# Antibody Fv variants against a Cyclophyllidea profilin

The target is profilin from Cyclophyllidea: MSWNEIVESILKYNGASCACLAGIDGNIWASSPDFKPTQAEILKMIKVASGTEAESFTVNGKKVITVKCGDNELSATGNDYAVDVRVLKTMVIITGNSKPKDIPGVNRLLATAGNAMAEHLSHSGY

The starting Fv, with heavy (HC) and light (LC) chains each numbered sequentially: VH: QVQLVQSGAEVKKPGASVKVSCKAFGYISTNAPLHWVRQAPGQGLEWVGWINPSFGLTNYAQKFQGRVTMTRDTSISTAYMELSRLRSDDTAVYYCARGVKRKKPSTIWGQGTMVTVSS VL: DIQMTQSPSSVSASVGDRVTIACRASESVDIHVNWYQQRPGKAPQLLIYAASDLASGVPSRFSGSGSGTDFTLTINSLQPEDFATYYCQQRSVFSGTFGGGTKLEIK

The predicted pose of the binder on its target:
């Protein structure tokens, strides 16, 4: 089993069309095709999830607006992506949708997937 | 309070299969992985694999690949481990175990199920 | 599978002693190592997770350290209830391989 298989399991959730798993150092362990946020973008998402306020930032080069952040969680949306970010002890889970306007309530669907995987991986020591 | 209760002891002949159950009582999270661990008499702990009931995702130790199947029935809060083509060196106590807290974890273990494989 | 080599296999010690148990992974597991205590006839209990963090209800005389491939469990000032078998476990996302165990016996 690999980190790619974990990405594939996230993509089976309703509303999840892209995902990225990275270390808290911002280095990608696995991601879905065409969804590779930069290290700088990942580190920014970790910071915003911790509660450092930012109105907007980029994900995979596209602008998103912060919807909710704090307690190692972040929800954001934009024209090109909606994302849910979960920060664990050693890693970050980024669950997203690349056509967010096509799916009503997409951020709630992403939060369901993100929470489930965060719980799984945290109990596995991450 | 969460408690894991396993099925009773089994005696099997070589070549048979065994299916051990692990039922959760109390609060149940289907997102946390459930691990299966065995211990042969007088021996150390050996990891068999895990199942995540929420994702239907499993992973097995290489040694058991092709002989073990882990399943669940979420309607009755029960997980199963089935081991086939039993050999005498499969004689062990089989435990199910899971974490119960995210931030400051503790682990709960089932009471163990003795499986004896003999002619 | 990642192999965990645990040493020593047994140690004889007295109440009040300090004991150190080592575990080495065959490849880096970052900080993903747990330690367990098992008393005779009982299921194991989690002591340490993420290499160094105490599990719920574990006394402060237990400590863990390490990252990468080398890990240690230290028990300061042994108590009578600490005479048990101890296991390390690597918890990389895909496996949970155990070390061979260390039996801690009263001298």
């Amino acid at each position: 089993m690999s980190w790619n298989e974990i990405v594939e399991s996230i993509l089976k959730y309703n509303g999840a069309s892209c995902a990225c798993l990275a270390g808290i150092d911002g280095n990608i362990w696995a991601s879905s095709p065409d969804f590779k946020p930069t290290q700088a973008e990942i580190l920014k998402m970790i910071k915003v999830a911790s509660g450092t306020e930012a109105e907007s930032f980029t994900v995979n080069g596209k602008k998103v607006i912060t919807v909710k952040c704090g307690d190692n969680e972040l929800s954001a949306t934009g024209n090109d992506y909606a994302v849910d970010v979960r920060v664990l002890k050693t890693m970050v889970i980024i669950t997203g949708n690349s056509k967010p306007k096509d799916i009503p309530g997409v951020n709630r669907l992403l939060a369901t997937a993100g929470n489930a995987m965060a719980e799984h991986l945290s109990h596995s020591g991450y | 309070q969460v408690q894991l209760v396993q099925s009773g002891a089994e005696v099997k002949k070589p070549g048979a299969s065994v299916k051990v159950s692990c039922k959760a009582f109390g609060y149940i999270s289907t997102n946390a992985p459930l691990h299966w661990v065995r211990q042969a008499p007088g021996q150390g702990l050996e990891w068999v694999g895990w199942i995540n009931p929420s994702f239907g995702l499993t992973n097995y130790a290489q040694k058991f690949q092709g002989r073990v199947t882990m399943t669940r029935d979420t309607s009755i809060s029960t997980a199963y481990m089935e081991l086939s083509r039993l050999r005498s060196d499969d004689t062990a106590v089989y435990y199910c175990a899971r974490g119960v807290k995210r931030k400051k974890p503790s682990t709960i273990w089932g009471q163990g199920t003795m499986v004896t494989v003999s002619s | 599978d990642i192999q965990m080599t645990q040493s020593p296999s047994s140690v004889s010690a007295s109440v009040g002693d300090r004991v150190t148990i080592a575990c080495r992974a065959s490849e880096s597991v970052d900080i993903h190592v747990n330690w367990y205590q098992q008393r005779p006839g009982k299921a194991p209990q989690l002591l340490i997770y993420a290499a160094s963090d105490l599990a719920s209800g574990v006394p402060s005389r237990f400590s863990g350290s390490g990252s990468g491939t080398d890990f240690t469990l230290t028990i300061n000032s042994l108590q009578p209830e600490d005479f048990a078998t101890y296991y390390c476990q690597q918890r990389s996302v895909f496996s949970g391989t155990f070390g061979g165990g260390t039996k801690l016996e009263i001298k």

All structures and binding effects here are computed predictions, and experiments might show otherwise.

## HC CDR2 and the neighbouring loops

The first candidate makes the swap HC F55->L in the starting design, our initial template. The phenylalanine lies against profilin's S9, Y13, A116 and M117. For this variant, the interface is predicted to bind about as well as before. Leucine keeps only the Y13 contact, and HC N31 loses its hydrogen bond to target E119. The ring seems dispensable, but the template stays as it is.

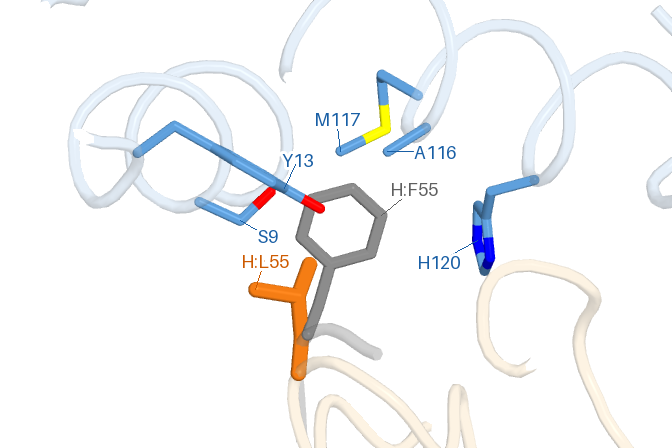
HC F55->L, with the old side chain gray, the new one orange, and target S9, Y13, A116, M117 and H120 blue. Dashes in these pictures mark polar contacts in a single prediction; the discussion ignores those that don't recur across predictions.

Next come HC N31->D, LC D53->S and LC V93->I. On the target, the asparagine touches A116 and hydrogen-bonds to E119, the aspartate forms a salt bridge with K89, and the valine meets W3 and Y126. Relative to the template, predicted binding deteriorates sharply. No reliable pose emerges. Placing an acid beside E119 while removing a salt bridge could be costly, but the swaps cannot be separated.

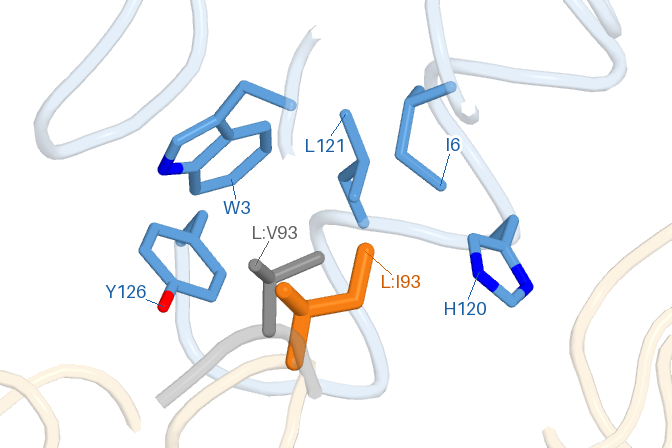
LC V93->I beside target W3, I6, H120, L121 and Y126.

Another candidate combines LC D30->H, LC D53->Q and LC F94->Q. The first position has no stable partner, the second pairs with target K89, and the third covers target M1, S2, W3 and I6. Given these swaps, we would expect greatly diminished binding. The Fv cannot be placed with confidence, perhaps because the glutamines replace both a charge and a broad nonpolar face.

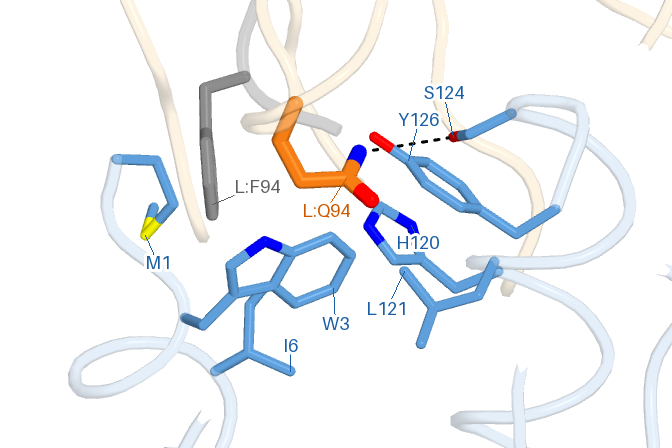
LC F94->Q among target residues including M1, W3 and I6.

HC F55->L now returns alongside HC T58->K. The phenylalanine sits on the target patch around Y13 and M117, while the threonine only grazes target M1. With both swaps, the modelled complex seems much more tightly bound, and it becomes the template. HC L55 contacts target Y13, A116, M117 and H120, and HC S54 gains a backbone hydrogen bond to Y13. Since leucine alone changes little, the lysine appears to make the difference in this pairing. It too only grazes M1, so its own contacts do not explain the gain; it may help seat the loop.

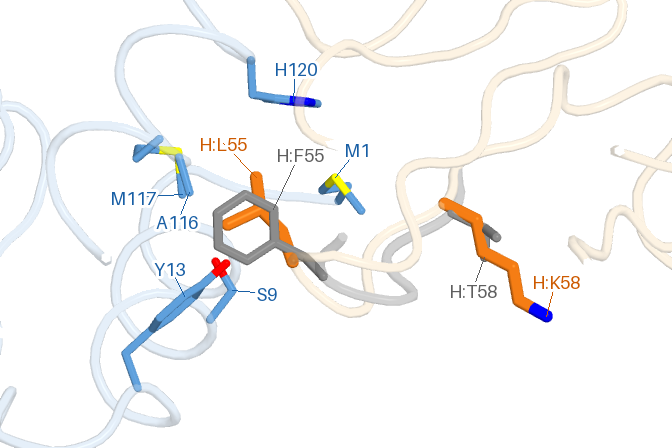
HC F55->L and HC T58->K with target M1, S9, Y13, A116, M117 and H120.

In the same loop, HC S54->M and HC L57->Y replace the serine bonded to target Y13 and a leucine resting on target M1, I6 and S9. The Fv bearing them is predicted to stick far worse than the template. There is no trustworthy pose to inspect, though two larger side chains may crowd the loop against profilin's N-terminal helix.

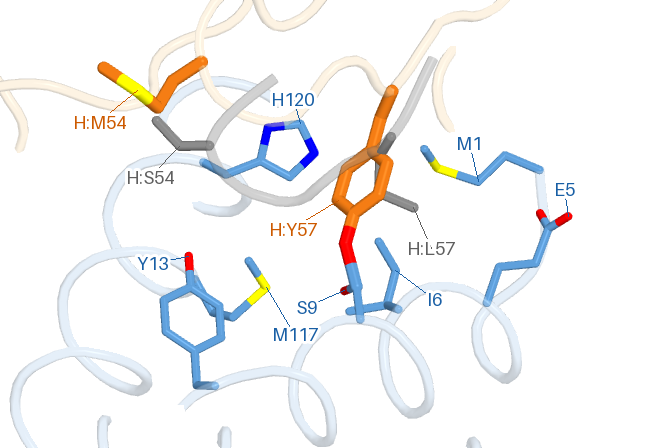
HC S54->M and HC L57->Y near target M1, I6, S9 and Y13.

## Around target H123 and K89

HC P105->L changes a CDR3 proline that has no lasting contact with profilin. For this variant, the computed interface binds better, and the swap joins the template. The leucine reaches target H123, probably adding buried surface at the end of the C-terminal helix. Removing proline may also let the loop adjust.

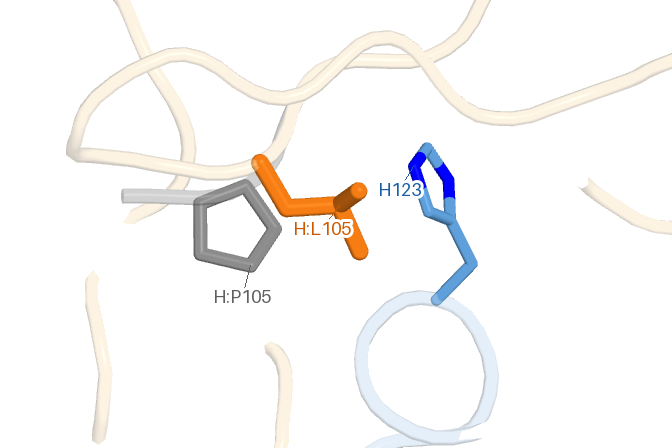
HC P105->L beside target H123.

The next candidate pairs HC S54->R with LC A50->V. The serine's backbone bonds to target Y13, and the alanine touches target K89. Against the template, modelled binding deteriorates. Arginine merely brushes Y13, although valine reaches both K89 and target G125, and HC L55 gains a backbone hydrogen bond to target S9. Both candidates that enlarge HC S54 fare worse, which suggests a preference for a small residue, but neither isolates it.

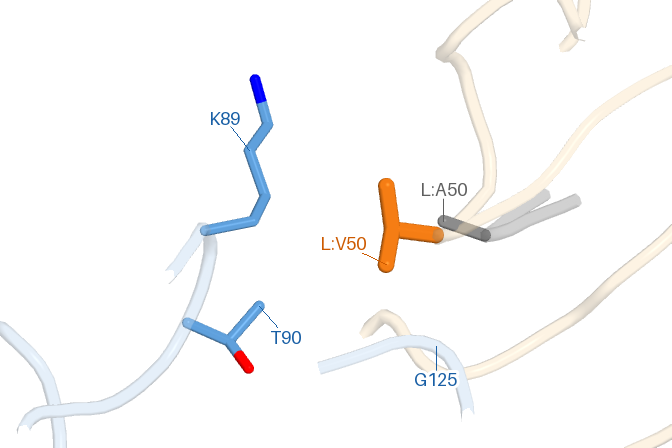
LC A50->V with target K89, T90 and G125.

LC D53->T alone replaces the salt-bridge partner of target K89. Given this swap, the expected binding is diminished. Threonine still hydrogen-bonds to the lysine, so the likely loss is the charge attraction, which a neutral hydroxyl cannot supply. That also fits the earlier candidates with serine or glutamine here.

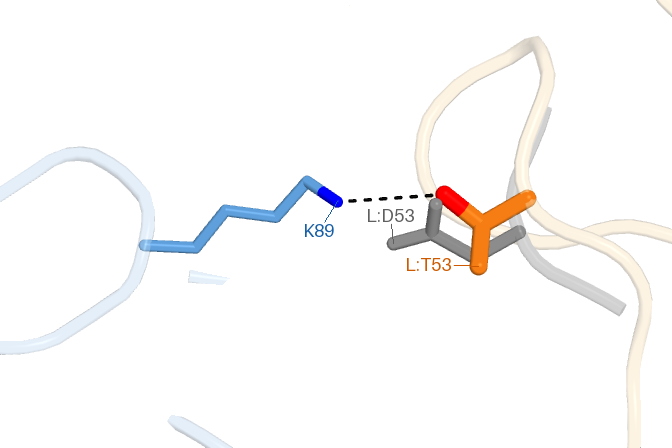
LC D53->T beside target K89.

## Along profilin's N-terminal helix

HC L55->H, HC L57->I and LC V93->W come together. On profilin, the first leucine contacts Y13, A116, M117 and H120, and the second contacts I6 and S9. The valine touches W3 and Y126, with a backbone hydrogen bond to the latter. This Fv is predicted to stick much less well than the template. It finds no dependable pose; a polar ring on a largely nonpolar patch, altered branching or tryptophan's bulk could each contribute.

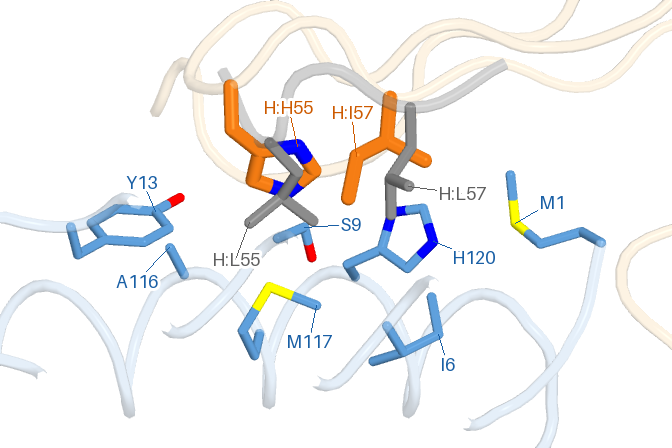
HC L55->H and HC L57->I facing target I6, S9, Y13, A116, M117 and H120.

HC L57->F changes only the leucine lying on target I6 and S9. With it, the modelled complex seems far more loosely bound. Phenylalanine keeps S9 but loses I6, and the pose shifts. HC S54 and HC L55 both let go of target Y13, and new hydrogen bonds to target A116, H123 and Y126 apparently do not compensate. The ring probably fits poorly against this helix, as the earlier tyrosine may.

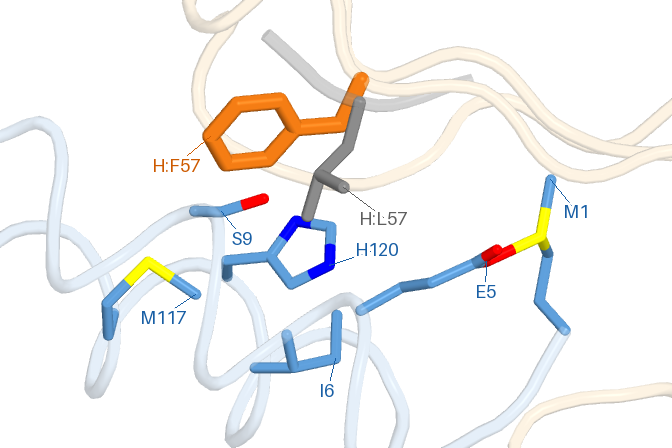
HC L57->F near target M1, E5, I6 and S9.

## Along profilin's C-terminal helix and tail

HC V100->I lengthens a side chain that just skims target H123. For this variant, the interface is predicted to bind much the same, and the template keeps valine. Isoleucine also only skims H123, so the extra carbon presumably buries little.

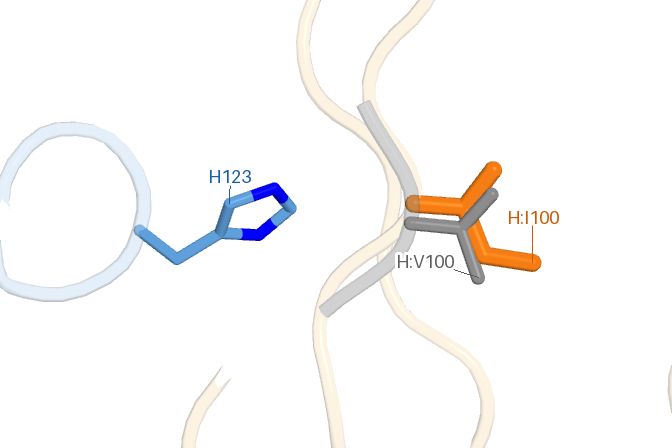
HC V100->I beside target H123.

Next are HC S29->K, LC H32->A and LC R91->N. The serine hydrogen-bonds to target E119, the histidine leans on target Y126, and the arginine bonds to the backbone of target H123. Relative to the template, predicted binding improves, and all three swaps are carried forward. LC N91 preserves the H123 bond and touches target S124, while LC A32 meets target G125. HC K29 has no stable contact, and LC A50 leaves target K89. The smaller LC side chains may accommodate profilin's tail better, though no single swap can be credited.

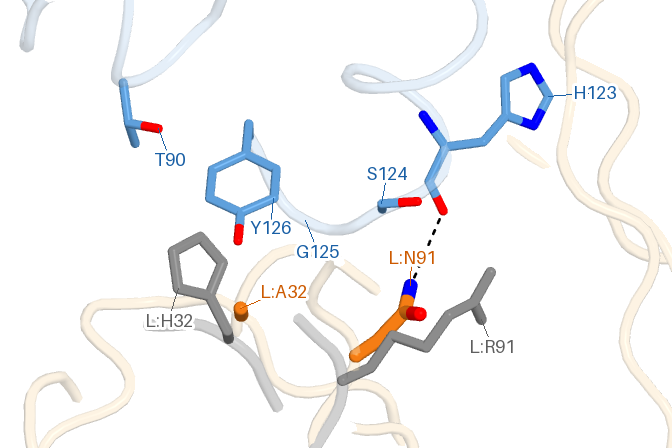
LC R91->N and LC H32->A with target T90, H123, S124, G125 and Y126.

Another candidate carries HC N31->L, HC W50->S and HC N59->M. HC N31 touches target A116 and bonds to target E119 through both backbone and side chain. The tryptophan spans target M1 and H120, and HC N59 touches M1. Given these swaps, we would expect much weaker binding. Methionine retains M1, but leucine scarcely reaches E119 and serine has no steady partner. LC N91 also trades its bond to target H123 for one to S124. Losing the E119 bonds and the broad indole surface is a plausible cause.

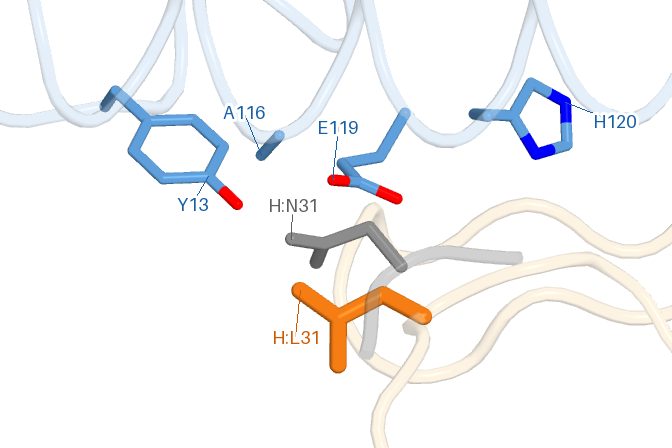
HC N31->L near target Y13, A116, E119 and H120.

HC T30->S, HC N31->V and HC L55->I alter a threonine that grazes target E119, the asparagine bonded to it, and the leucine on the patch around target Y13. With these swaps, the computed complex seems much more loosely bound. Serine makes no lasting contact, valine touches E119 without hydrogen bonding, and isoleucine loses Y13 while keeping the other contacts. The missing E119 bonds and Y13 packing may both matter.

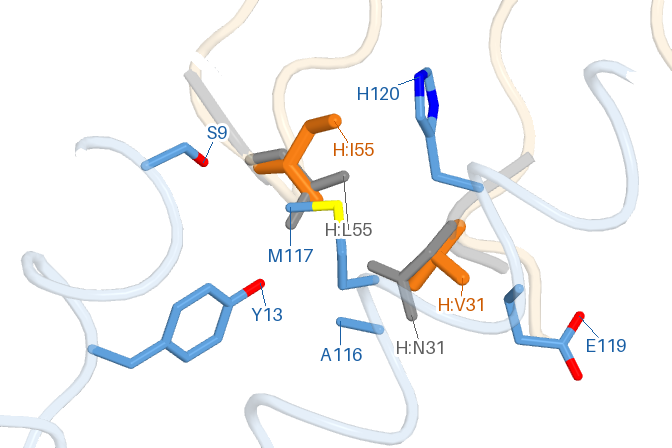
HC L55->I and HC N31->V with target S9, Y13, A116, M117, E119 and H120.

## The whole interface

The best-ranked design carries HC S29->K, HC F55->L, HC T58->K, HC P105->L, LC H32->A and LC R91->N. It is predicted to bind far better than the start, with a confidently modelled interface.

Its sequence: VH: QVQLVQSGAEVKKPGASVKVSCKAFGYIKTNAPLHWVRQAPGQGLEWVGWINPSLGLKNYAQKFQGRVTMTRDTSISTAYMELSRLRSDDTAVYYCARGVKRKKLSTIWGQGTMVTVSS VL: DIQMTQSPSSVSASVGDRVTIACRASESVDIAVNWYQQRPGKAPQLLIYAASDLASGVPSRFSGSGSGTDFTLTINSLQPEDFATYYCQQNSVFSGTFGGGTKLEIK

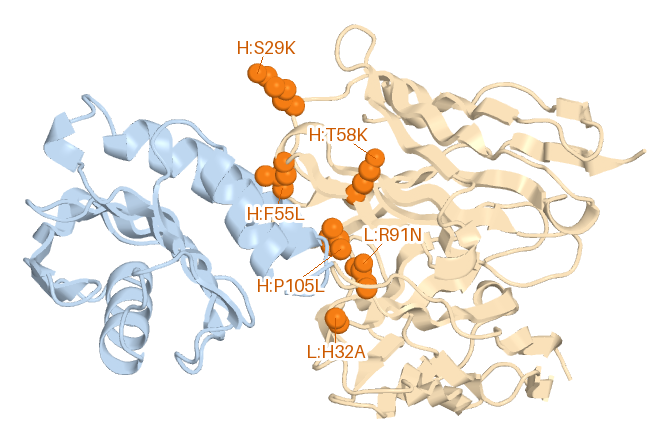
The final complex, with profilin pale blue, the Fv pale orange, and side chains that differ from the start as orange spheres.

The predictions favor nonpolar side chains of the right size against profilin's terminal helices: HC L55 on the patch around target Y13 and M117, HC L57 on target I6 and S9, and HC L105 on target H123. HC K58 helps alongside HC L55, apparently indirectly. HC W50, LC V93 and LC F94 cover profilin's N-terminus, although their individual contributions are untested.

Among the polar contacts, the predictions favor an acid at LC 53 opposite target K89. On the weaker evidence of combined swaps, they also favor asparagine at HC 31 for target E119, a small residue at HC 54, and compact LC A32 and LC N91 beside the target's tail. They argue most clearly against an aromatic ring at HC 57 and against removing the charge at LC 53.